The target is protein-L-isoaspartate carboxylmethyltransferase from Microbacterium.

Target sequence: MPMPYRSSALLEAWLAEFTTDHALGGLVRVIPQDGTLGEDTGLIVFPLGGGTTSVYIEPVAVGDFRWRIHFEPREQEAVMSSAQVHAMAAELEMSAALCDFIEAKSAEHIAATKTA

Starting nanobody, numbered sequentially along the chain: QVQLVESGGGLVQAGGSLRLSCAASESIFSTYNLGWFRQAPGPEREFVATISHKRNIKYYRNSVKGRFTISRDNAKNTVYLQMNNMKPEDTAVYYCAATFRLFSDDEDDYKYWGQGTQVTVSS

In silico complex, binder last:
Amino acid sequence: MPMPYRSSALLEAWLAEFTTDHALGGLVRVIPQDGTLGEDTGLIVFPLGGGTTSVYIEPVAVGDFRWRIHFEPREQEAVMSSAQVHAMAAELEMSAALCDFIEAKSAEHIAATKTA
Amino acid sequence: QVQLVESGGGLVQAGGSLRLSCAASESIFSTYNLGWFRQAPGPEREFVATISHKRNIKYYRNSVKGRFTISRDNAKNTVYLQMNNMKPEDTAVYYCAATFRLFSDDEDDYKYWGQGTQVTVSS
């Protein structure tokens, strides 16, 4: 029986901690996973560019502290004003900051679990 | 040609179970995320569940969480909705739908729609 490393409840707590210090402009959600394919516990999802691109953040592998940001393909060309592009640049910076934060929390959590 | 076809609707008693199927064309199944919506008489169409085309990531309306399960069979290009512990409020026409957006509960994001299958839950 594999030990769950990063439950959806834990990810929700990390996300709440992150949002205390950072304003998130869009809906950011933890999507619980049932672990049937070796998924850790969940992933973090947000829209990008007014929802024209779906983005999610997930671990590289089970038990890995590293996370990667996935940008799903668009169905159609995105056409944006300069203001919309400026907003998307801020969303990109936030996604990187969130990923860095989650990686740090993951590394700390995994190290604590391994020594216990 | 028809791209999404629902089946498995019918009459079930409260507390019972029913499984819906959505057969999708190969191009839709391999490219789009699939979901289920339902429409009772009068009210707007409401989101039920969705599953991503990669990694089988699932997302549910809160009122069906724990009772309904969405799943995929890649060999048959089919998505299922297993409905357990059914209640009279689950009575509706159930629609399969496809979208490019991940985890969308907004019907306006869904590009392709099936014709619907009637589900009736009797007391």

All structures and effects on binding described here were computed, and none was measured.

## Trial 1: positions 55 and 100

The first trial changed the binder's R to G at position 55 in CDR2 and F to L at position 100 in CDR3. The starting design had no reliable pose, so neither residue had known partners. The pair was predicted to be deleterious, leaving the start as the incumbent. The variant also lacked a dependable pose to explain why.

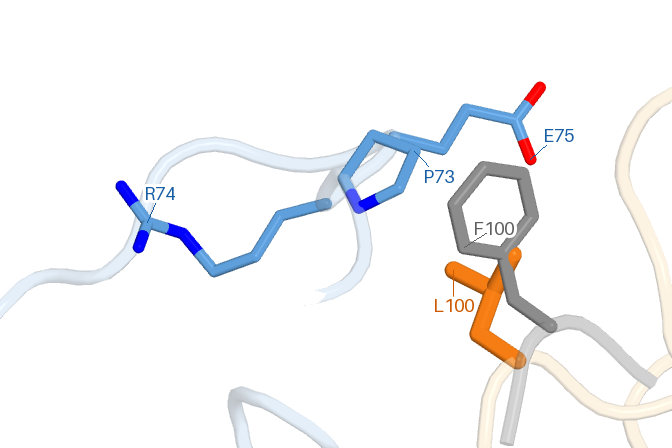
F to L at position 100 near target P73, R74 and E75, with the old side chain gray, the new one orange and target residues blue. These views use one predicted model apiece and draw its polar contacts as dashes; the text follows the consensus of the predictions, so the two can differ.

## Trial 2: positions 59 and 103

Y to R at position 59 in CDR2 came with F to Y at position 103 in CDR3, again without known contacts. This variant underperformed in silico. Both changes made aromatic sites more polar, but its placement was too uncertain to interpret.

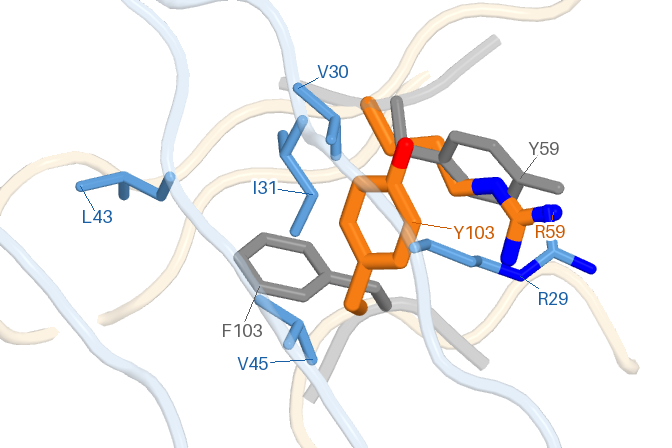
Y to R at position 59 and F to Y at position 103, near target R29, I31, L43 and V45.

## Trial 3: positions 55 and 110

Still on the unplaced starting design, the changes were R to K at position 55 and Y to F at position 110 in CDR3. They were predicted to boost binding, and the variant became the incumbent. A credible pose emerged, with binder K55 forming a salt bridge to target E58, while binder F110 made no lasting contact. Lysine may suit that acidic site, though either change could have helped.

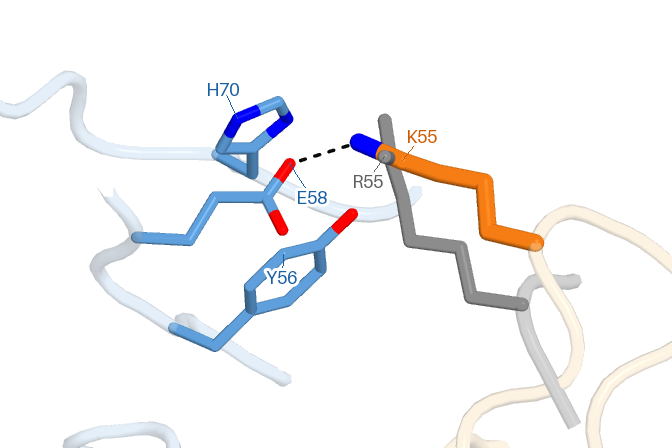
R to K at position 55, beside target Y56, E58 and H70.

## Trial 4: positions 32, 58 and 101

This trial combined Y to R at position 32 in CDR1, K to R at position 58 and R to I at position 101. Binder Y32 had hydrogen-bonded to target E75. Binder K58 had formed a salt bridge with target D34 and a backbone hydrogen bond to Q33. Binder R101 had bonded to the target's G51 backbone and rested against T52.

The set was predicted to be deleterious, and the pose became unreliable. Isoleucine cannot replace arginine's side-chain hydrogen bonds, which is one possible cause.

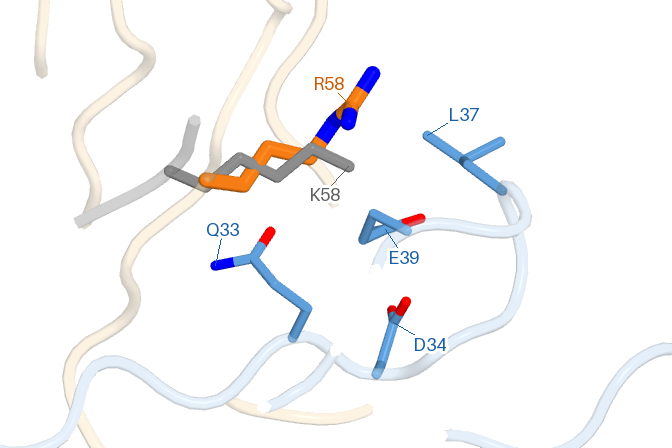
K to R at position 58, near target Q33, D34 and E39.

## Trial 5: positions 101 and 103

R to Q at position 101 was paired with F to W at position 103. Binder R101 had reached target G51 and T52, while binder F103 lay on target I31, L43, V45 and Y56, a largely hydrophobic strand surface.

The result was predicted to be neutral, so the incumbent stayed. Binder Q101 bonded to target S54, which binder L102 now leaned against, and binder W103 shifted onto target R29, I31, V45, F46 and P47. The new contacts may have roughly offset the old.

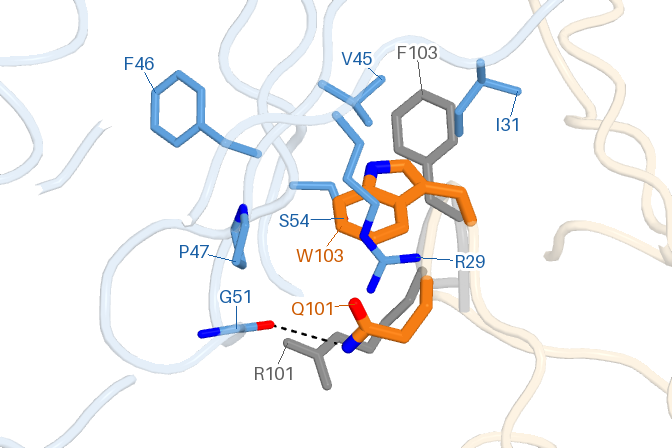
R to Q at position 101 and F to W at position 103, with target I31, V45, G51 and S54.

## Trial 6: positions 32 and 102

Next came Y to T at position 32 and L to Y at position 102. Binder Y32 had bonded to target E75, and binder L102 had nestled against target Y56 and E72, its backbone bonding to S54. The variant underperformed badly in silico and could not be placed reliably. Threonine may have been too short to reach, or tyrosine too bulky to fit.

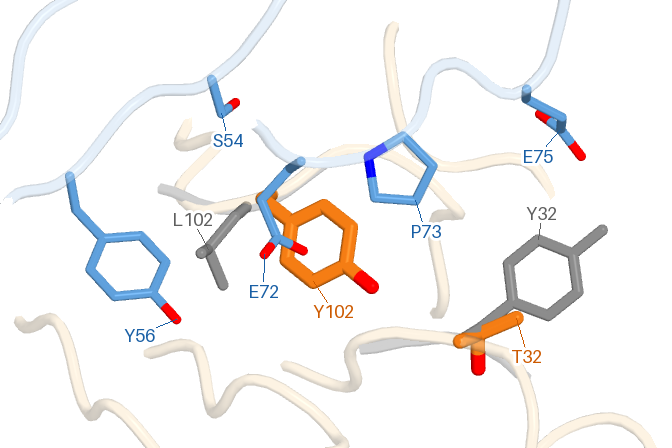
Y to T at position 32 and L to Y at position 102, overlaid on the earlier pose near target Y56, E72 and E75.

## Trial 7: positions 100 and 111

F to I at position 100 accompanied K to E at position 111 in CDR3. Binder F100 had covered the target's P73, R74 and E75 loop, and binder K111 had formed a salt bridge with that same E75. The changes were predicted to diminish binding sharply, and no trustworthy pose remained. The charge reversal plausibly turned attraction into repulsion, though isoleucine's branching may also have fitted poorly.

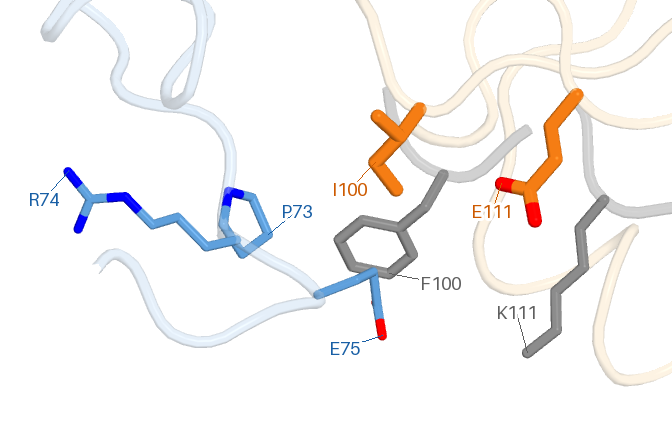
F to I at position 100 and K to E at position 111, by target P73, R74 and E75.

## Trial 8: positions 99 and 100

Here the changes were T to A at position 99, which had no consistent target contact, and F to L at position 100, which lay against target P73, R74 and E75. The variant outperformed the incumbent in silico and replaced it.

Binder A99 only grazed target E75. Binder L100 packed against target P73 and E75 and added a backbone hydrogen bond to the latter, while binder R101 gained bonds to the target's T53 backbone and S54. In exchange, binder Y32 lost its bond to target E75, and binder L102 let go of target S54 and Y56. The smaller side chains may have let CDR3 settle differently. The same leucine had not rescued trial 1, so context probably mattered.

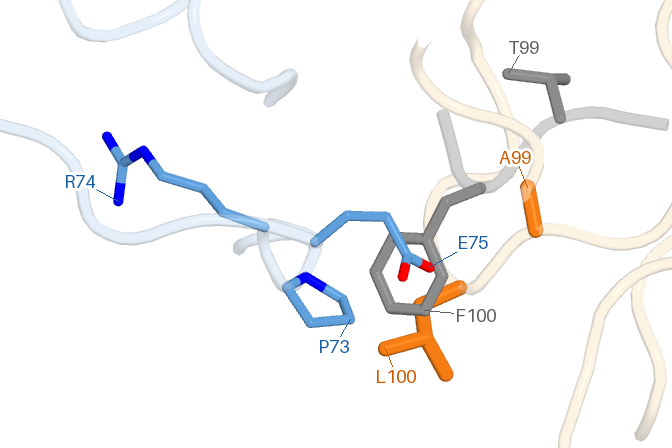
T to A at position 99 and F to L at position 100, beside target P73, R74 and E75.

## Trial 9: positions 58, 99 and 100

The changes were K to R at position 58, A to V at position 99 and L to M at position 100. Binder K58 had held target Q33 and D34, binder A99 had brushed target E75, and binder L100 had engaged target P73 and E75.

This combination was predicted to be strongly deleterious. Binder R58 lost the salt bridge, V99 made no stable contact, and M100 kept the packing without the backbone bond. Binder R101 and F103 also lost bonds to target T53 and S54, respectively. These conservative swaps apparently disturbed a precise hydrogen-bond geometry.

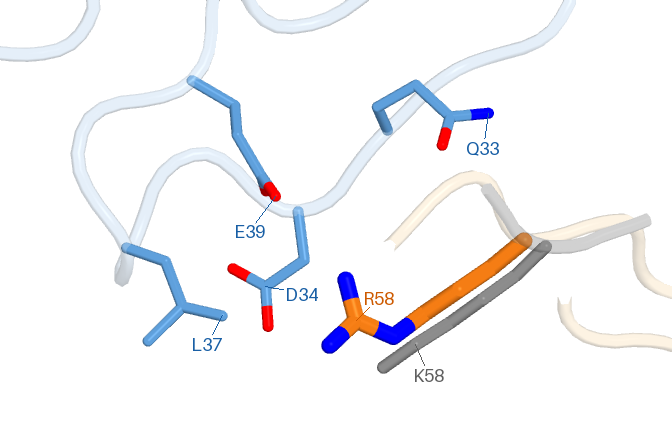
K to R at position 58, with target Q33, D34 and E39.

## Trial 10: positions 55 and 56

K to R at position 55 was joined by N to D at position 56. Binder K55 had paired with target E58, and binder N56 had skimmed target Q33. Binding was predicted to diminish greatly. The salt bridge and the glancing contact both survived, so the contacts do not explain the drop. Added negative charge may be unwelcome near this acidic surface.

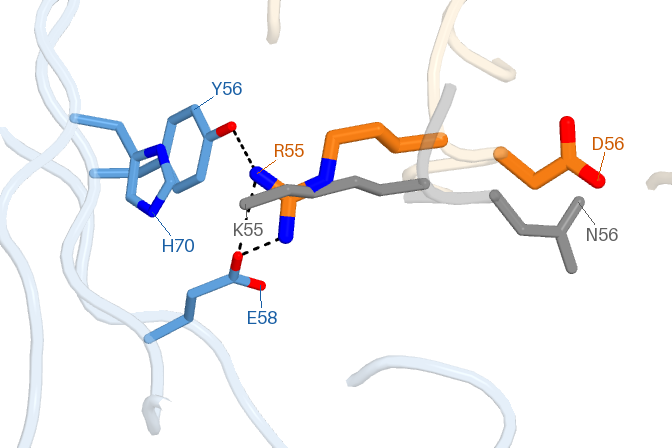
K to R at position 55 and N to D at position 56, near target Y56, E58 and H70.

## Trial 11: positions 102 and 109

This trial changed L to N at position 102, whose backbone bonded to target E72, and D to K at position 109, which lightly touched target E75. It underperformed by a wide margin in silico.

Binder N102 added packing and a side-chain bond to target E72, while binder K109 stayed peripheral. However, binder L100 lost its bond to target E75, and binder R101 lost those to target T53 and S54. A local gain seems to have come at the neighbors' expense.

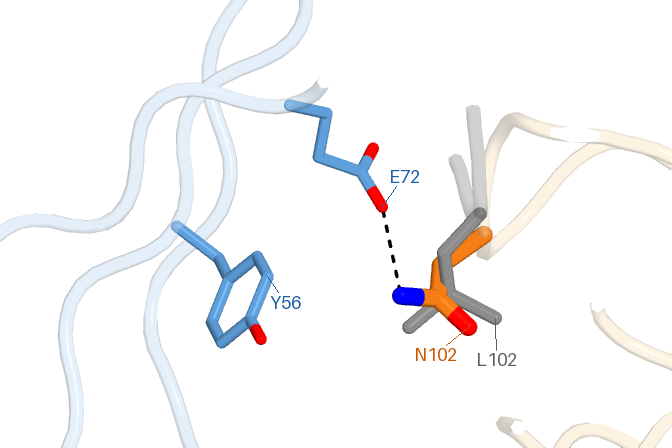
L to N at position 102, beside target Y56 and E72.

## Trial 12: positions 32, 58 and 100

Y to E at position 32, K to N at position 58 and L to F at position 100 came together. Binder Y32 had grazed target E75, binder K58 had held target Q33 and D34, and binder L100 had engaged target P73 and E75.

The trio was predicted to be highly deleterious. Binder E32 made no regular contact, N58 lost the salt bridge, and F100 traded its backbone bond for contact with target R74. Binder R101 withdrew from target T53 and E72. These losses probably outweighed new packing by binder L102 and a restored salt bridge from binder K111 to target E75.

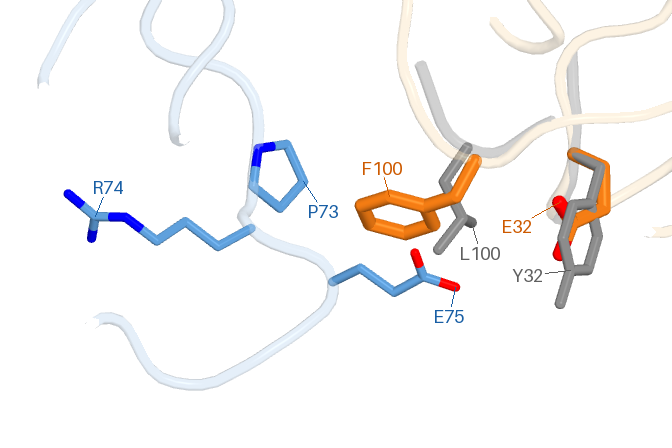
L to F at position 100 and Y to E at position 32 near target P73, R74 and E75, with the old binder overlaid on the new pose.

## Trial 13: positions 54, 104 and 109

The changes were K to N at position 54, S to T at position 104 and D to N at position 109. Binder K54 and S104 had no persistent target contacts, and binder D109 just reached target E75. The set was predicted to be beneficial and became the incumbent. These contacts were unchanged and offer no explanation, although removing a negative charge near target E75 might have eased repulsion.

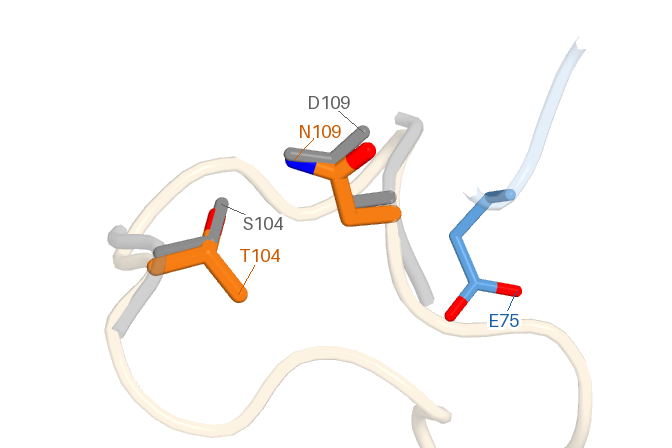
S to T at position 104 and D to N at position 109, with target E75.

## Trial 14: positions 57 and 103

I to L at position 57 was combined with F to Y at position 103. Both binder residues had rested on target L43 and Y56. Binder F103 had also covered target I31 and V45, with backbone bonds to S54 and E72.

The variant underperformed severely in silico. Binder L57 kept its partners, while binder Y103 kept the backbone bonds but exchanged packing on target I31 for E72. A hydroxyl may sit poorly on this hydrophobic patch, which had tolerated the larger tryptophan in trial 5.

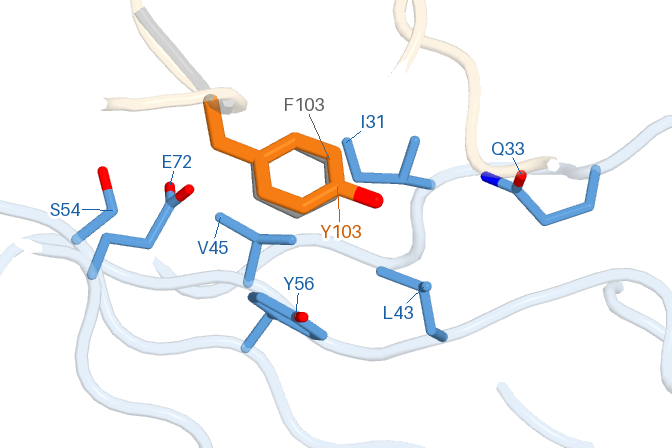
F to Y at position 103, among target I31, L43, V45, Y56 and E72.

## Trial 15: positions 55 and 103

K to S at position 55 came with F to Y at position 103. Binder K55 had paired with target E58 and hydrogen-bonded to H70, while binder F103 occupied the hydrophobic patch. A steep fall in binding was predicted, and the pose became uncertain. Serine lacks lysine's charge and reach, which probably compounded any cost of the tyrosine.

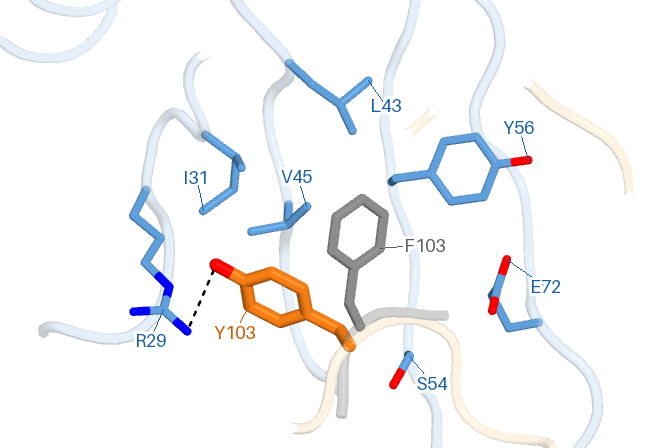
F to Y at position 103, near target I31, L43, V45 and Y56.

## Trial 16: positions 57, 100 and 101

This trial made I to V at position 57, L to R at position 100 and R to G at position 101. Binder I57 had contacted target L43 and Y56, and binder L100 target P73 and E75. Binder R101 had bonded to target G51, T53 and S54.

The changes were predicted to be very deleterious. Binder V57 no longer reached target Y56, binder R100 lost the backbone bond, and binder G101 merely brushed target E72 and P73. Losing the arginine's hydrogen bonds was probably costly, though it was not tested alone.

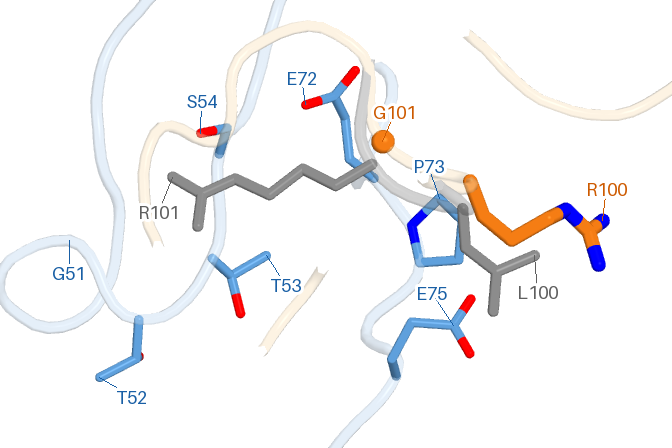
L to R at position 100 and R to G at position 101, with target G51, T53, S54, P73 and E75.

## Trial 17: positions 55 and 100

K to I at position 55 was paired with L to R at position 100. Binder K55 had engaged target E58 and H70, and binder L100 target P73 and E75. The pair was predicted to diminish binding substantially. Binder I55 found no stable partner. Binder R100 kept the backbone bond to target E75 but left P73 and formed no salt bridge, so moving the positive charge apparently recovered little.

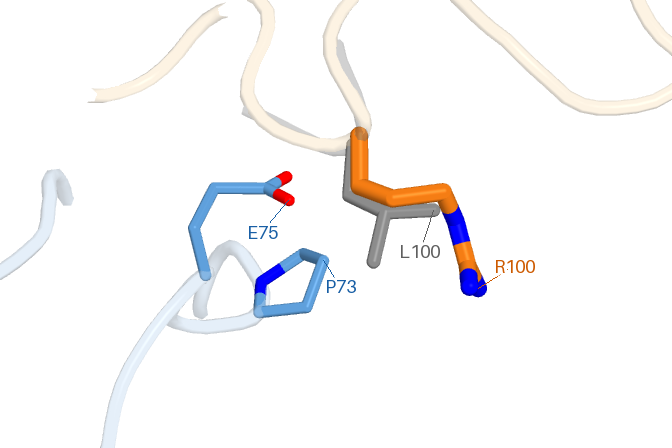
L to R at position 100, beside target P73 and E75.

## What this target wants

The best design came from trial 13 and retained the changes from trials 3 and 8. It far outperformed the start in silico, with moderate confidence in its predicted interface.

Final sequence: QVQLVESGGGLVQAGGSLRLSCAASESIFSTYNLGWFRQAPGPEREFVATISHNKNIKYYRNSVKGRFTISRDNAKNTVYLQMNNMKPEDTAVYYCAAALRLFTDDEDNFKYWGQGTQVTVSS

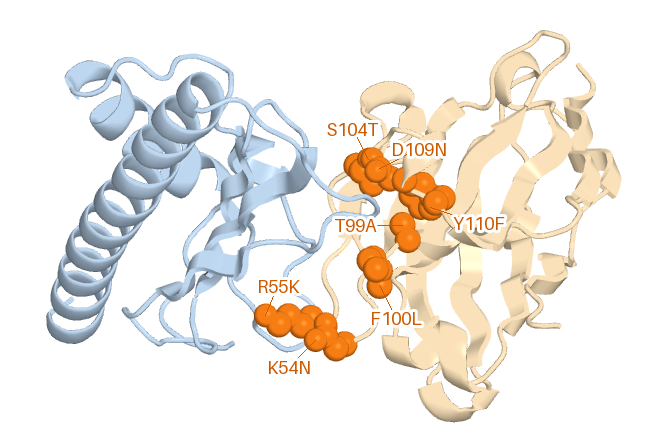
The final complex, with the target pale blue, the binder pale orange and side chains that differ from the start as orange spheres.

Since changes always came in groups, individual preferences remain inferences. In CDR2, the predictions favor lysines at binder positions 55 and 58, the first for target E58 and H70 and the second for target D34. Binder I57 supplies hydrophobic packing on target L43 and Y56, while binder Y59 covers target I31 and hydrogen-bonds to R29.

In CDR3, they favor a small residue at 99 and leucine at 100, against target P73 and E75. Position 101 suits a long hydrogen-bond donor, such as arginine, reaching target G51, T53 and S54. Binder L102 and F103 attach through their backbones to target E72, with the latter also bonding to target S54 and laying its nonpolar ring across I31, L43, V45 and Y56.

The predictions argue against replacing either lysine, even with arginine, putting tyrosine at 103, or adding negative charge near the target's acidic residues. They also disfavor gaining a contact at the cost of the hydrogen bonds along binder positions 100 to 103.